Designing a nanobody against a PD-(D/E)XK nuclease family protein

The binder covers a patch of the target where a strand lies beside a helix and a proline-rich loop, a largely hydrophobic surface with charged residues around its rim. The target is a PD-(D/E)XK nuclease family protein from Gammaproteobacteria, possibly just one domain of it, and the binder is a nanobody (VHH) of 126 residues.

Target sequence: FTAASRAEVPIAGRLNGRPVSGQIDRLIIEPGRIIIADFKTNDPAPGHPAEVPEAYVTQLALYRALLALIHADRPIEAWLVWT

Starting binder: QVQLVESGGGLVQAGDSLRLSCAASGRTSSIYAMAWFRQAPGKEREFVAAIFWSSGNTYYADSVRGRFTISKDNAKNTVNLRMNSLKSEDTAIYYCAAMSLSPGSPPGLFRLRYYWGQGTQVTVSS

In silico complex, binder last:
Amino acid sequence: FTAASRAEVPIAGRLNGRPVSGQIDRLIIEPGRIIIADFKTNDPAPGHPAEVPEAYVTQLALYRALLALIHADRPIEAWLVWT
Amino acid sequence: QVQLVESGGGLVQAGDSLRLSCAASGRTSSIYAMAWFRQAPGKEREFVAAIFWSSGNTYYADSVRGRFTISKDNAKNTVNLRMNSLKSEDTAIYYCAAMSLSPGSPPGLFRLRYYWGQGTQVTVSS
Repeated sequence: FTAASRAEVPIAGRLNGRPVSGQIDRLIIEPGRIIIADFKTNDPAPGHPAEVPEAYVTQLALYRALLALIHADRPIEAWLVWT
Repeated sequence: QVQLVESGGGLVQAGDSLRLSCAASGRTSSIYAMAWFRQAPGKEREFVAAIFWSSGNTYYADSVRGRFTISKDNAKNTVNLRMNSLKSEDTAIYYCAAMSLSPGSPPGLFRLRYYWGQGTQVTVSS
């Protein structure tokens, strides 16, 4: 097996009984971990963590939680990336 | 590394109140949010409440809204969960969680990191 990288991966499920859906910008599956990455192009890019909008962090955390229900077998990392 | 230590769990009767505390230590300057989750026997771990460290904005699961209150003390790096009007359905192991946002390389990369406490048992007898 090789590490797989996929773009624009749809995800859907339920968290605390509520339906949740969205799209993961990049999903990378490695033998020892899974990475979800969300790419942002809005200007200006944050210079440090306190400048990162809460909504972006909340959305990515929600996607991580959904993915953990499907792939419980390895740790999931979540990245926000400004290009 | 962030270490989390929960306290305040115990055995109470329905209708009682409890206050849980979670103290964070280590690299606490990177904490972005703290939260409480719970897991009852035979059930999936579920979200209870969260608080964002800078804004103080709070979020609650529907099952606890109006009964539970999350609060923080930034100077002590602690988060508290006041649980009022407890029901037998609230019986669970309660876990403190911290979410940190770590800058990476190259600039413009931020990694969400999660840290979990060992849990504290809350038991509500009818």

Every structure and every verdict on binding here comes from computation, not measurement. Residues are numbered sequentially along each chain, with no antibody numbering scheme. Each candidate carries mutations in the binder and is compared with the parent sequence, meaning the best design up to that point.

1. Q: Binder S55 in CDR2 hydrogen-bonds to target E54, and L101 in CDR3 rests against target P49 and V52. Does S55V/L101F improve predicted binding? A: No, it makes it far worse, and the parent sequence stays. The model cannot place the binder reliably. Valine lacks serine's hydroxyl and phenylalanine may be too bulky, but the two effects cannot be separated.

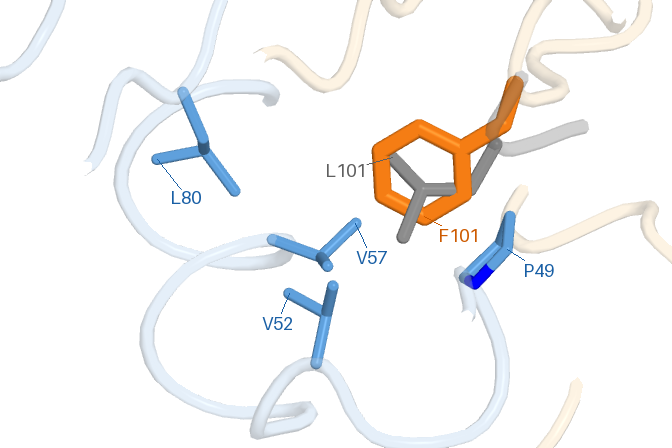
L101F near target P49, V52, V57 and L80, with the old side chain in gray, the new one in orange and target residues in blue. Each close-up shows one of several predicted models, with close polar atoms joined by dashes; some don't hold up in repeat predictions, and the text doesn't count them.

2. Q: Binder L109 in CDR3 lies against W79 and V81 on the target's strand. How is L109Y predicted to fare against the parent sequence? A: About equally, so it is not kept. Tyrosine touches the same residues, while binder R111 reaches target E77 and binder L112 loses target V57. The larger ring seems to fit without adding anything useful.

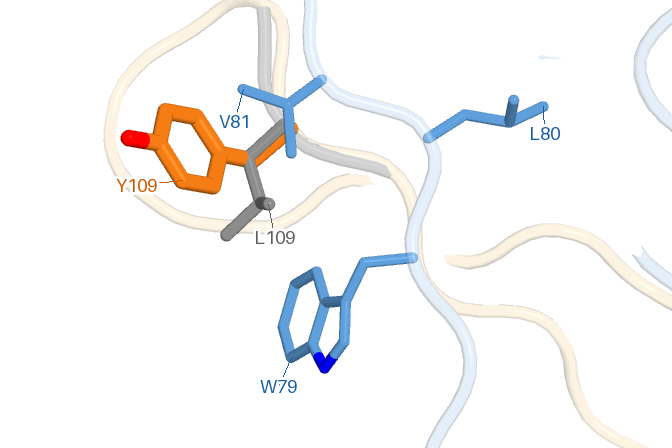
L109Y beside target W79, L80 and V81.

3. Q: Binder G108 in CDR3 makes a backbone hydrogen bond with the backbone of target W82. Tell me whether G108A leaves predicted binding better or worse. A: Neither; it looks about equal, and glycine stays. Alanine keeps the bond, though binder L112 loses target V57. The main chain apparently does the work here and tolerates an added methyl group.

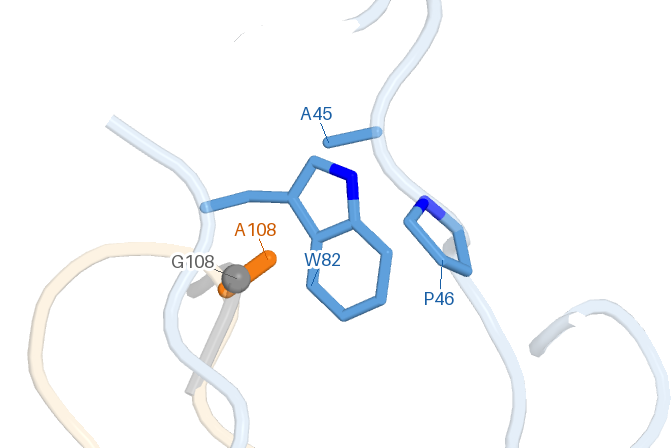
G108A with target A45, P46 and W82.

4. Q: Binder F110 in CDR3 nestles among target P46, H48, P49, V52 and W82, and its backbone bonds to that of target L80. True or false: F110M would cost some predicted binding. A: False; binding is retained in the model, and the parent sequence stands. Methionine keeps all these contacts, with small shifts among its neighbours. A flexible hydrophobic chain can apparently fill this pocket about as well as the ring.

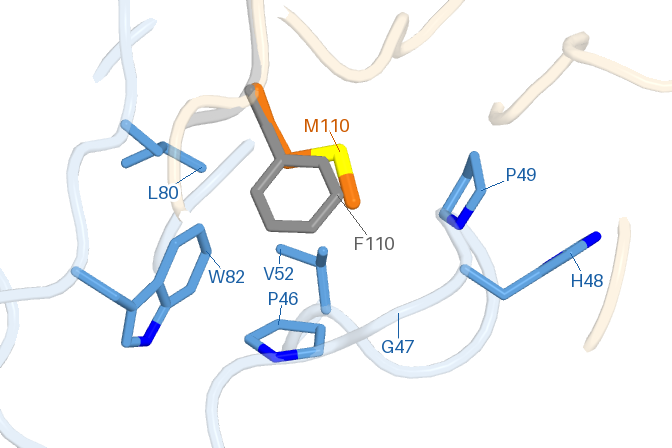
F110M among target P46, H48, P49, V52, L80 and W82.

5. Q: Binder L112 in CDR3 touches target V57, A61 and A78, and pairs with the backbone of A78. May I ask whether L112R reduces the binder's predicted hold? A: Yes, greatly, and it is dropped. No dependable bound arrangement emerges. Arginine probably forces a charge into the hydrophobic groove between helix and strand, close to the positive target R64.

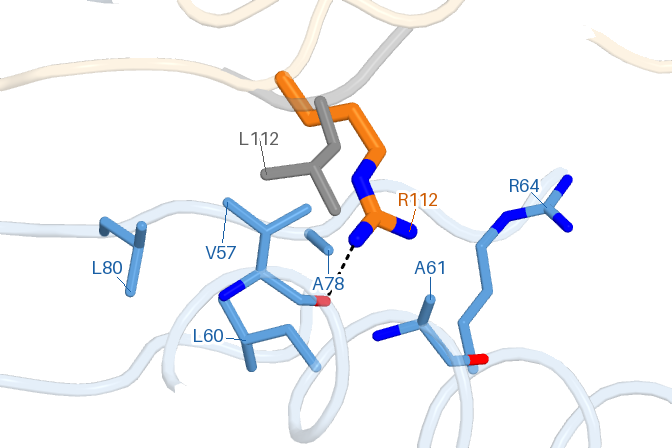
L112R with target V57, L60, A61, R64, A78 and L80.

6. Q: Binder F52 in CDR2 leans on E54 in the target's helix. Does F52E improve predicted binding? A: No, it makes it worse, so phenylalanine remains. The binder's position becomes uncertain. A likely cause is that the mutation removes the ring and sets one negative charge beside another.

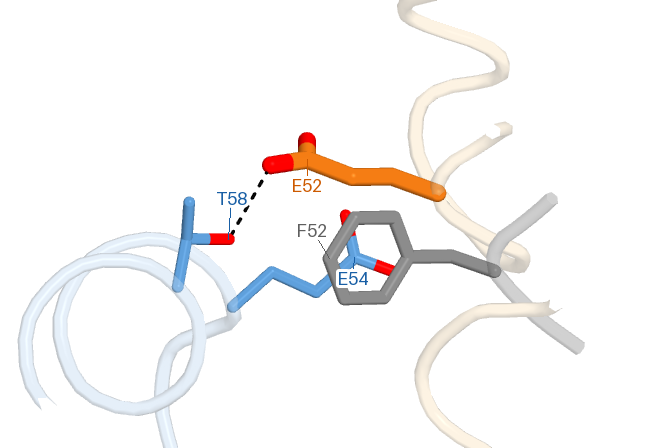
F52E near target E54 and T58.

7. Q: Binder F110 fills the pocket lined by target P46, H48, P49, V52 and W82. How does F110Y compare with the parent sequence? A: It is predicted to fare better and becomes the new parent sequence. Tyrosine keeps the pocket contacts and the backbone bond to target L80, and adds hydrogen bonds to the backbone of target P46 and H48. Its hydroxyl probably satisfies polar groups in the loop that neither phenylalanine nor methionine engages.

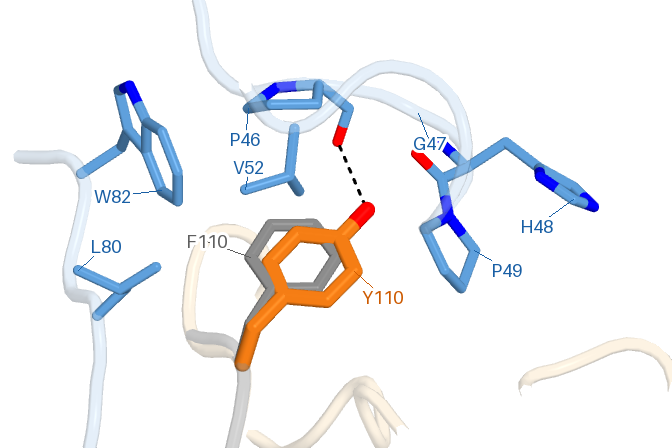
F110Y among target P46, H48, P49, V52, L80 and W82.

8. Q: Binder P107 in CDR3 only grazes target W82. Does P107H leave predicted binding better or worse? A: Neither; it looks about equal, and the mutation is left behind. Histidine is just as marginal a neighbour of W82, so this side chain probably lies too far out to matter much.

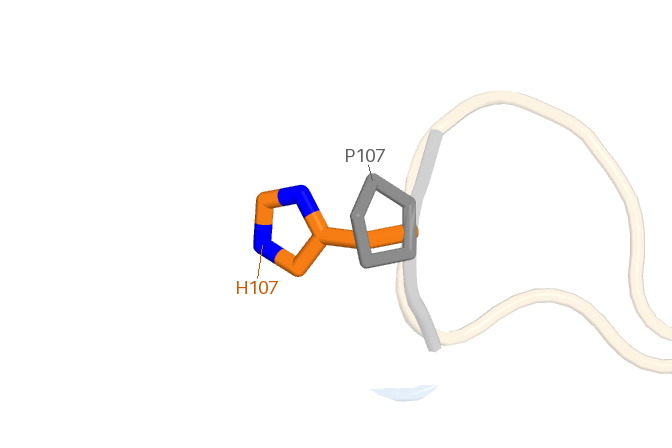
P107H, with no target residue near enough to be drawn.

9. Q: In the current parent sequence, binder L109 rests on target W79. True or false: L109G would cost some predicted binding. A: False; the model retains binding, though without a gain, so leucine stays. Glycine merely brushes target L80 and V81, and binder Y110 loses target P46. Meanwhile binder P106 meets target W79 and binder R111 forms a salt bridge with target E77, which may compensate. The side chain at 109 looks dispensable.

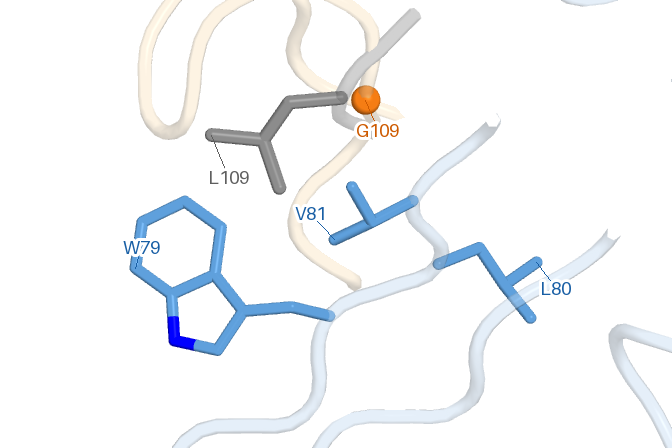
L109G beside target W79, L80 and V81.

10. Q: Binder Y32 in CDR1 lies against target V52, E54 and V57, and hydrogen-bonds to the backbone of V52 and E54. If you don't mind my asking, does Y32D reduce the predicted hold? A: Yes, severely, and it is discarded. The model finds no trustworthy placement. Aspartate is probably too short to replace the tyrosine's contacts, and its charge may be repelled by target E54.

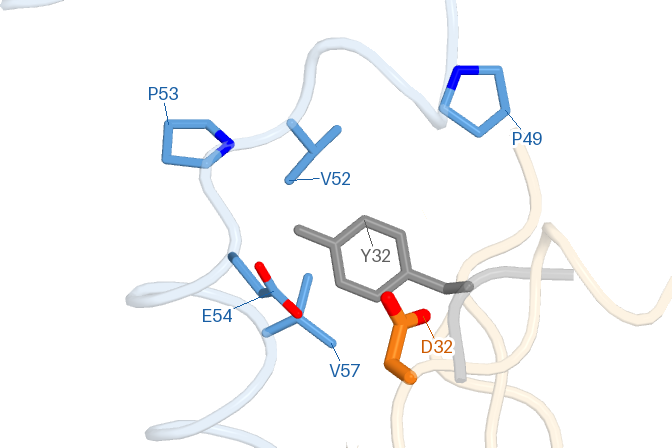
Y32D near target P49, V52, P53, E54 and V57.

11. Q: Binder Y32 still supplies those ring contacts and hydrogen bonds around target V52 and E54. Does Y32P improve predicted binding? A: No, it makes it worse, and tyrosine stays. Proline makes no lasting contact with the target, although binder F52 now reaches target V57. Since proline is uncharged, losing the tyrosine's reach and hydroxyl may be harmful even without repulsion.

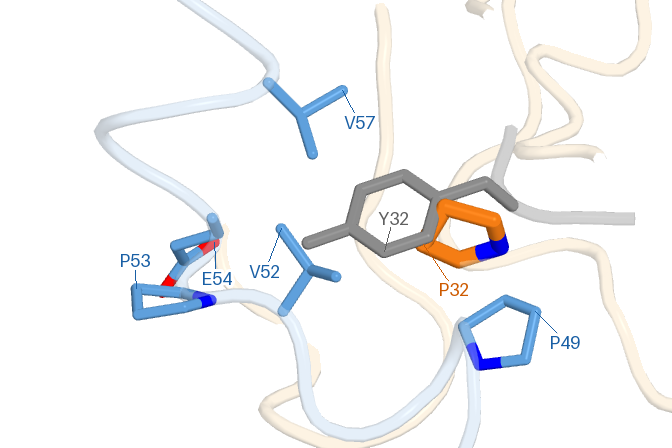
Y32P near target P49, V52, P53, E54 and V57.

12. Q: In CDR3, binder L112 now contacts target L60, A61, A78 and L80, and Y114 rests on target R64. How is L112M/Y114W predicted to fare? A: Better, and both mutations enter the parent sequence. Methionine loses L80 but keeps the other contacts, including the backbone bond to A78, while tryptophan spreads across target A61, R64 and A78. The pair may cover the groove between helix and strand more fully, but neither mutation can be credited alone.

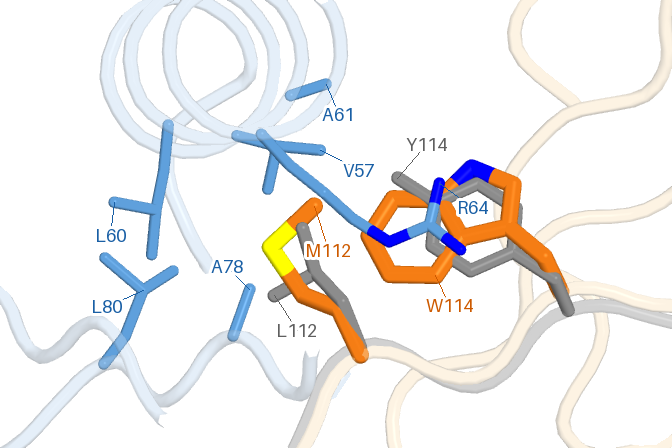
L112M/Y114W with target V57, L60, A61, R64, A78 and L80.

13. Q: Binder L109 touches target W79, and W114 covers target A61, R64 and A78. Tell me whether L109I/W114F leaves predicted binding better or worse. A: Neither; it looks about equal, and the parent sequence is unchanged. Isoleucine adds target V81, while phenylalanine keeps A61 and R64 but gives up A78. A smaller aromatic ring may suffice at 114, unless the paired changes offset each other.

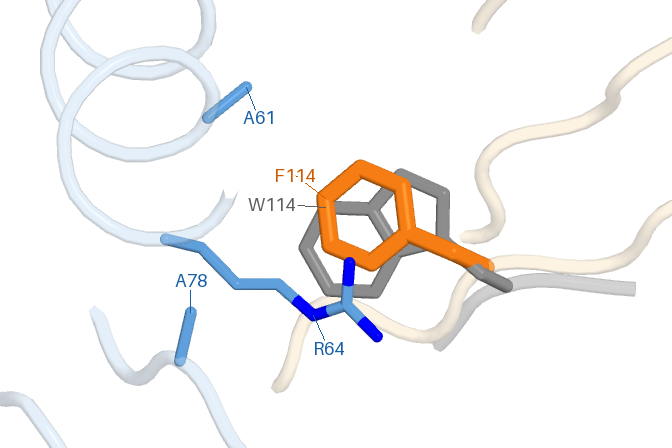
W114F beside target A61, R64 and A78.

14. Q: Binder Y32 now touches target P49, V52, E54 and V57, with its hydrogen bonds intact, and binder P103 in CDR3 meets target P49. True or false: Y32R/P103Y would cost some predicted binding. A: True, the model loses binding, and neither mutation is kept. Arginine touches V57 and bonds to the backbone of P49, but abandons V52 and E54. The new tyrosine keeps P49 and bonds to the backbone of target G47 and H48, while binder Y110 loses its bond to H48 and W114 slips off target A61 and A78. Losing Y32 is a plausible cause, though P103Y may share the blame.

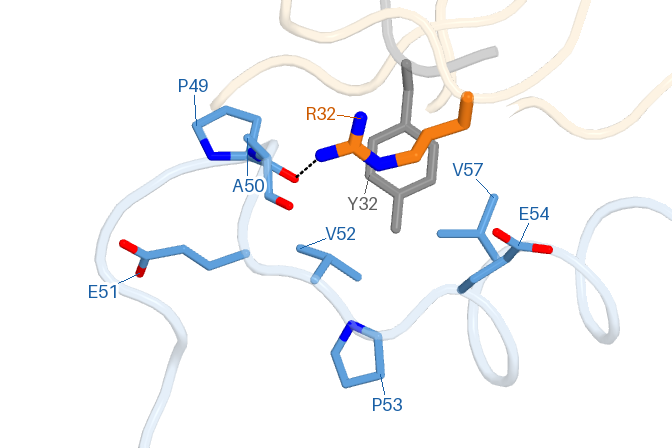
Y32R near target P49, V52, E54 and V57.

15. Q: Binder L101 sits against target P49, V52 and V57. Might I ask whether L101K reduces the predicted hold? A: Yes, by a wide margin, so it is set aside. The complex can no longer be modelled with confidence. Lysine would bring a charge onto a nonpolar patch, probably giving up water without finding a partner in return.

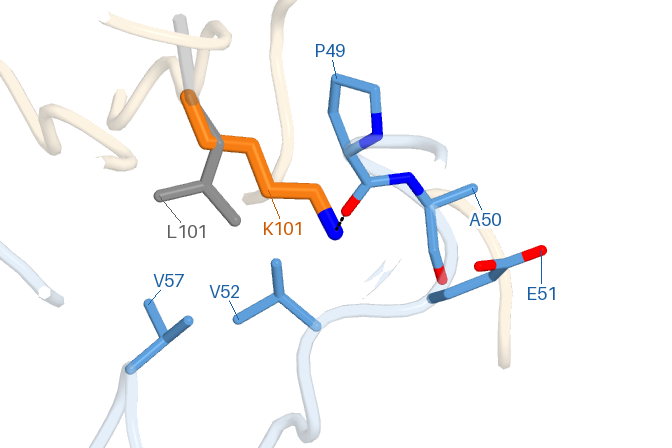
L101K near target P49, E51, V52 and V57.

16. Q: Binder Y32 spans target P49, V52, E54 and V57 and bonds to the backbone of V52 and E54. Does Y32N improve predicted binding? A: No, it makes it worse, and the parent sequence stands. Asparagine offers only a hydrogen bond to the backbone of P49, and binder W114 again loses target A61 and A78. A small polar group seems unable to replace a ring that both covers this surface and bonds to it.

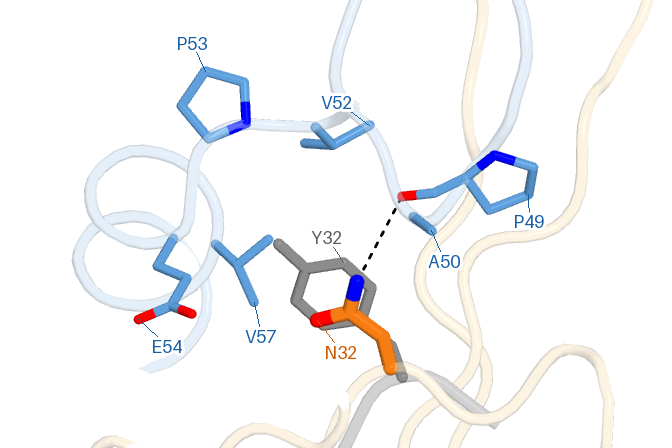
Y32N near target P49, V52, E54 and V57.

17. Q: Binder F52 rests against target E54. Briefly, how is F52Y predicted to fare against the parent sequence? A: About equally, so it is not adopted. Tyrosine keeps E54 and adds a hydrogen bond to target T58, while binder Y32 loses its nonpolar contact with target V52. The new bond may do little more than replace one to water.

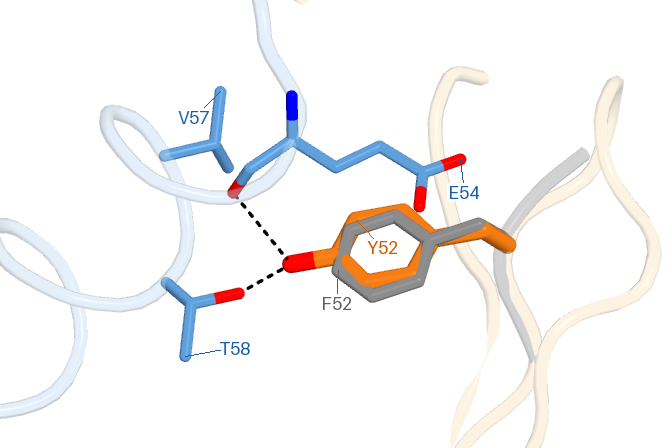
F52Y beside target E54, V57 and T58.

18. Q: Binder L101 lies on the nonpolar patch of target P49, V52 and V57. Does L101M leave predicted binding better or worse? A: Better, and it is carried forward. Methionine keeps P49 and V52 but releases V57, which binder M99 picks up. Binder M112 reaches target L80 and framework E44 meets target L69, while binder Y32 gives up some contacts. An unbranched, uncharged chain may let the interface settle more easily, though these mixed changes do not clearly explain the gain.

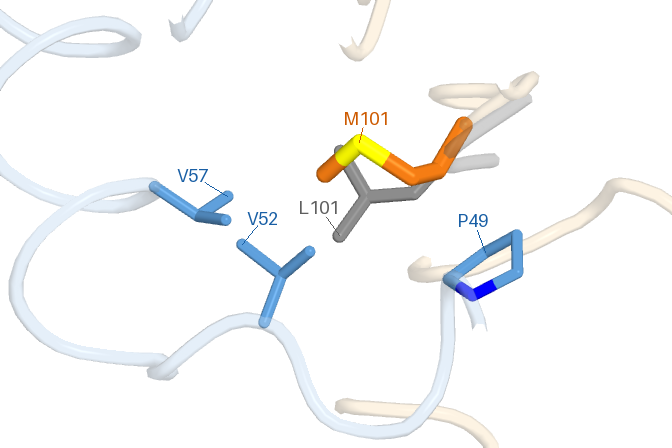
L101M near target P49, V52 and V57.

The best design overall combines L101M/F110Y/L112M/Y114W. It is predicted to bind far better than the starting nanobody, and its interface is modelled with confidence.

Final binder: QVQLVESGGGLVQAGDSLRLSCAASGRTSSIYAMAWFRQAPGKEREFVAAIFWSSGNTYYADSVRGRFTISKDNAKNTVNLRMNSLKSEDTAIYYCAAMSMSPGSPPGLYRMRWYWGQGTQVTVSS

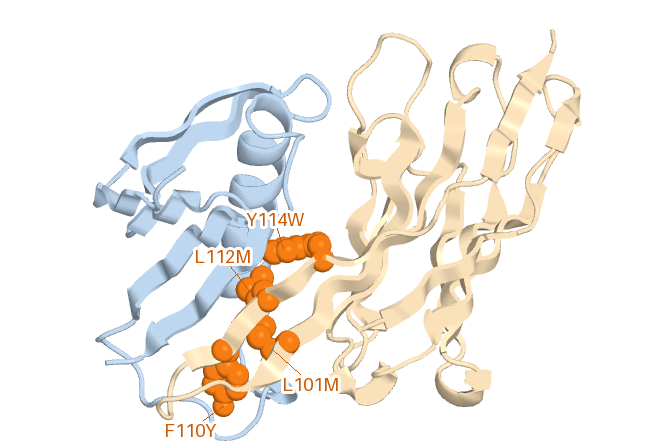
The whole final complex, with the target in pale blue, the binder in pale orange and side chains that differ from the start as orange spheres.

The predictions favor a CDR3 that runs along the target's strand, with binder positions 108, 110 and 112 making backbone bonds to target W82, L80 and A78. At binder 110 they favor tyrosine, which fills the pocket and bonds to the loop backbone. They favor flexible hydrophobic side chains at 101 and 112 and an aromatic ring at 114: methionine helps by itself at 101, whereas M112 and W114 are supported only as a pair.

Around target E54, the predictions favor keeping binder Y32, an aromatic ring at 52, and the hydrogen-bonding S55 and N57, although those last residues are never changed in isolation. Binder positions 107 and 109 appear tolerant, and 108 accepts alanine. What the predictions disfavor is positive charge at binder 101 or 112, acidic side chains facing target E54, and each replacement tried for Y32.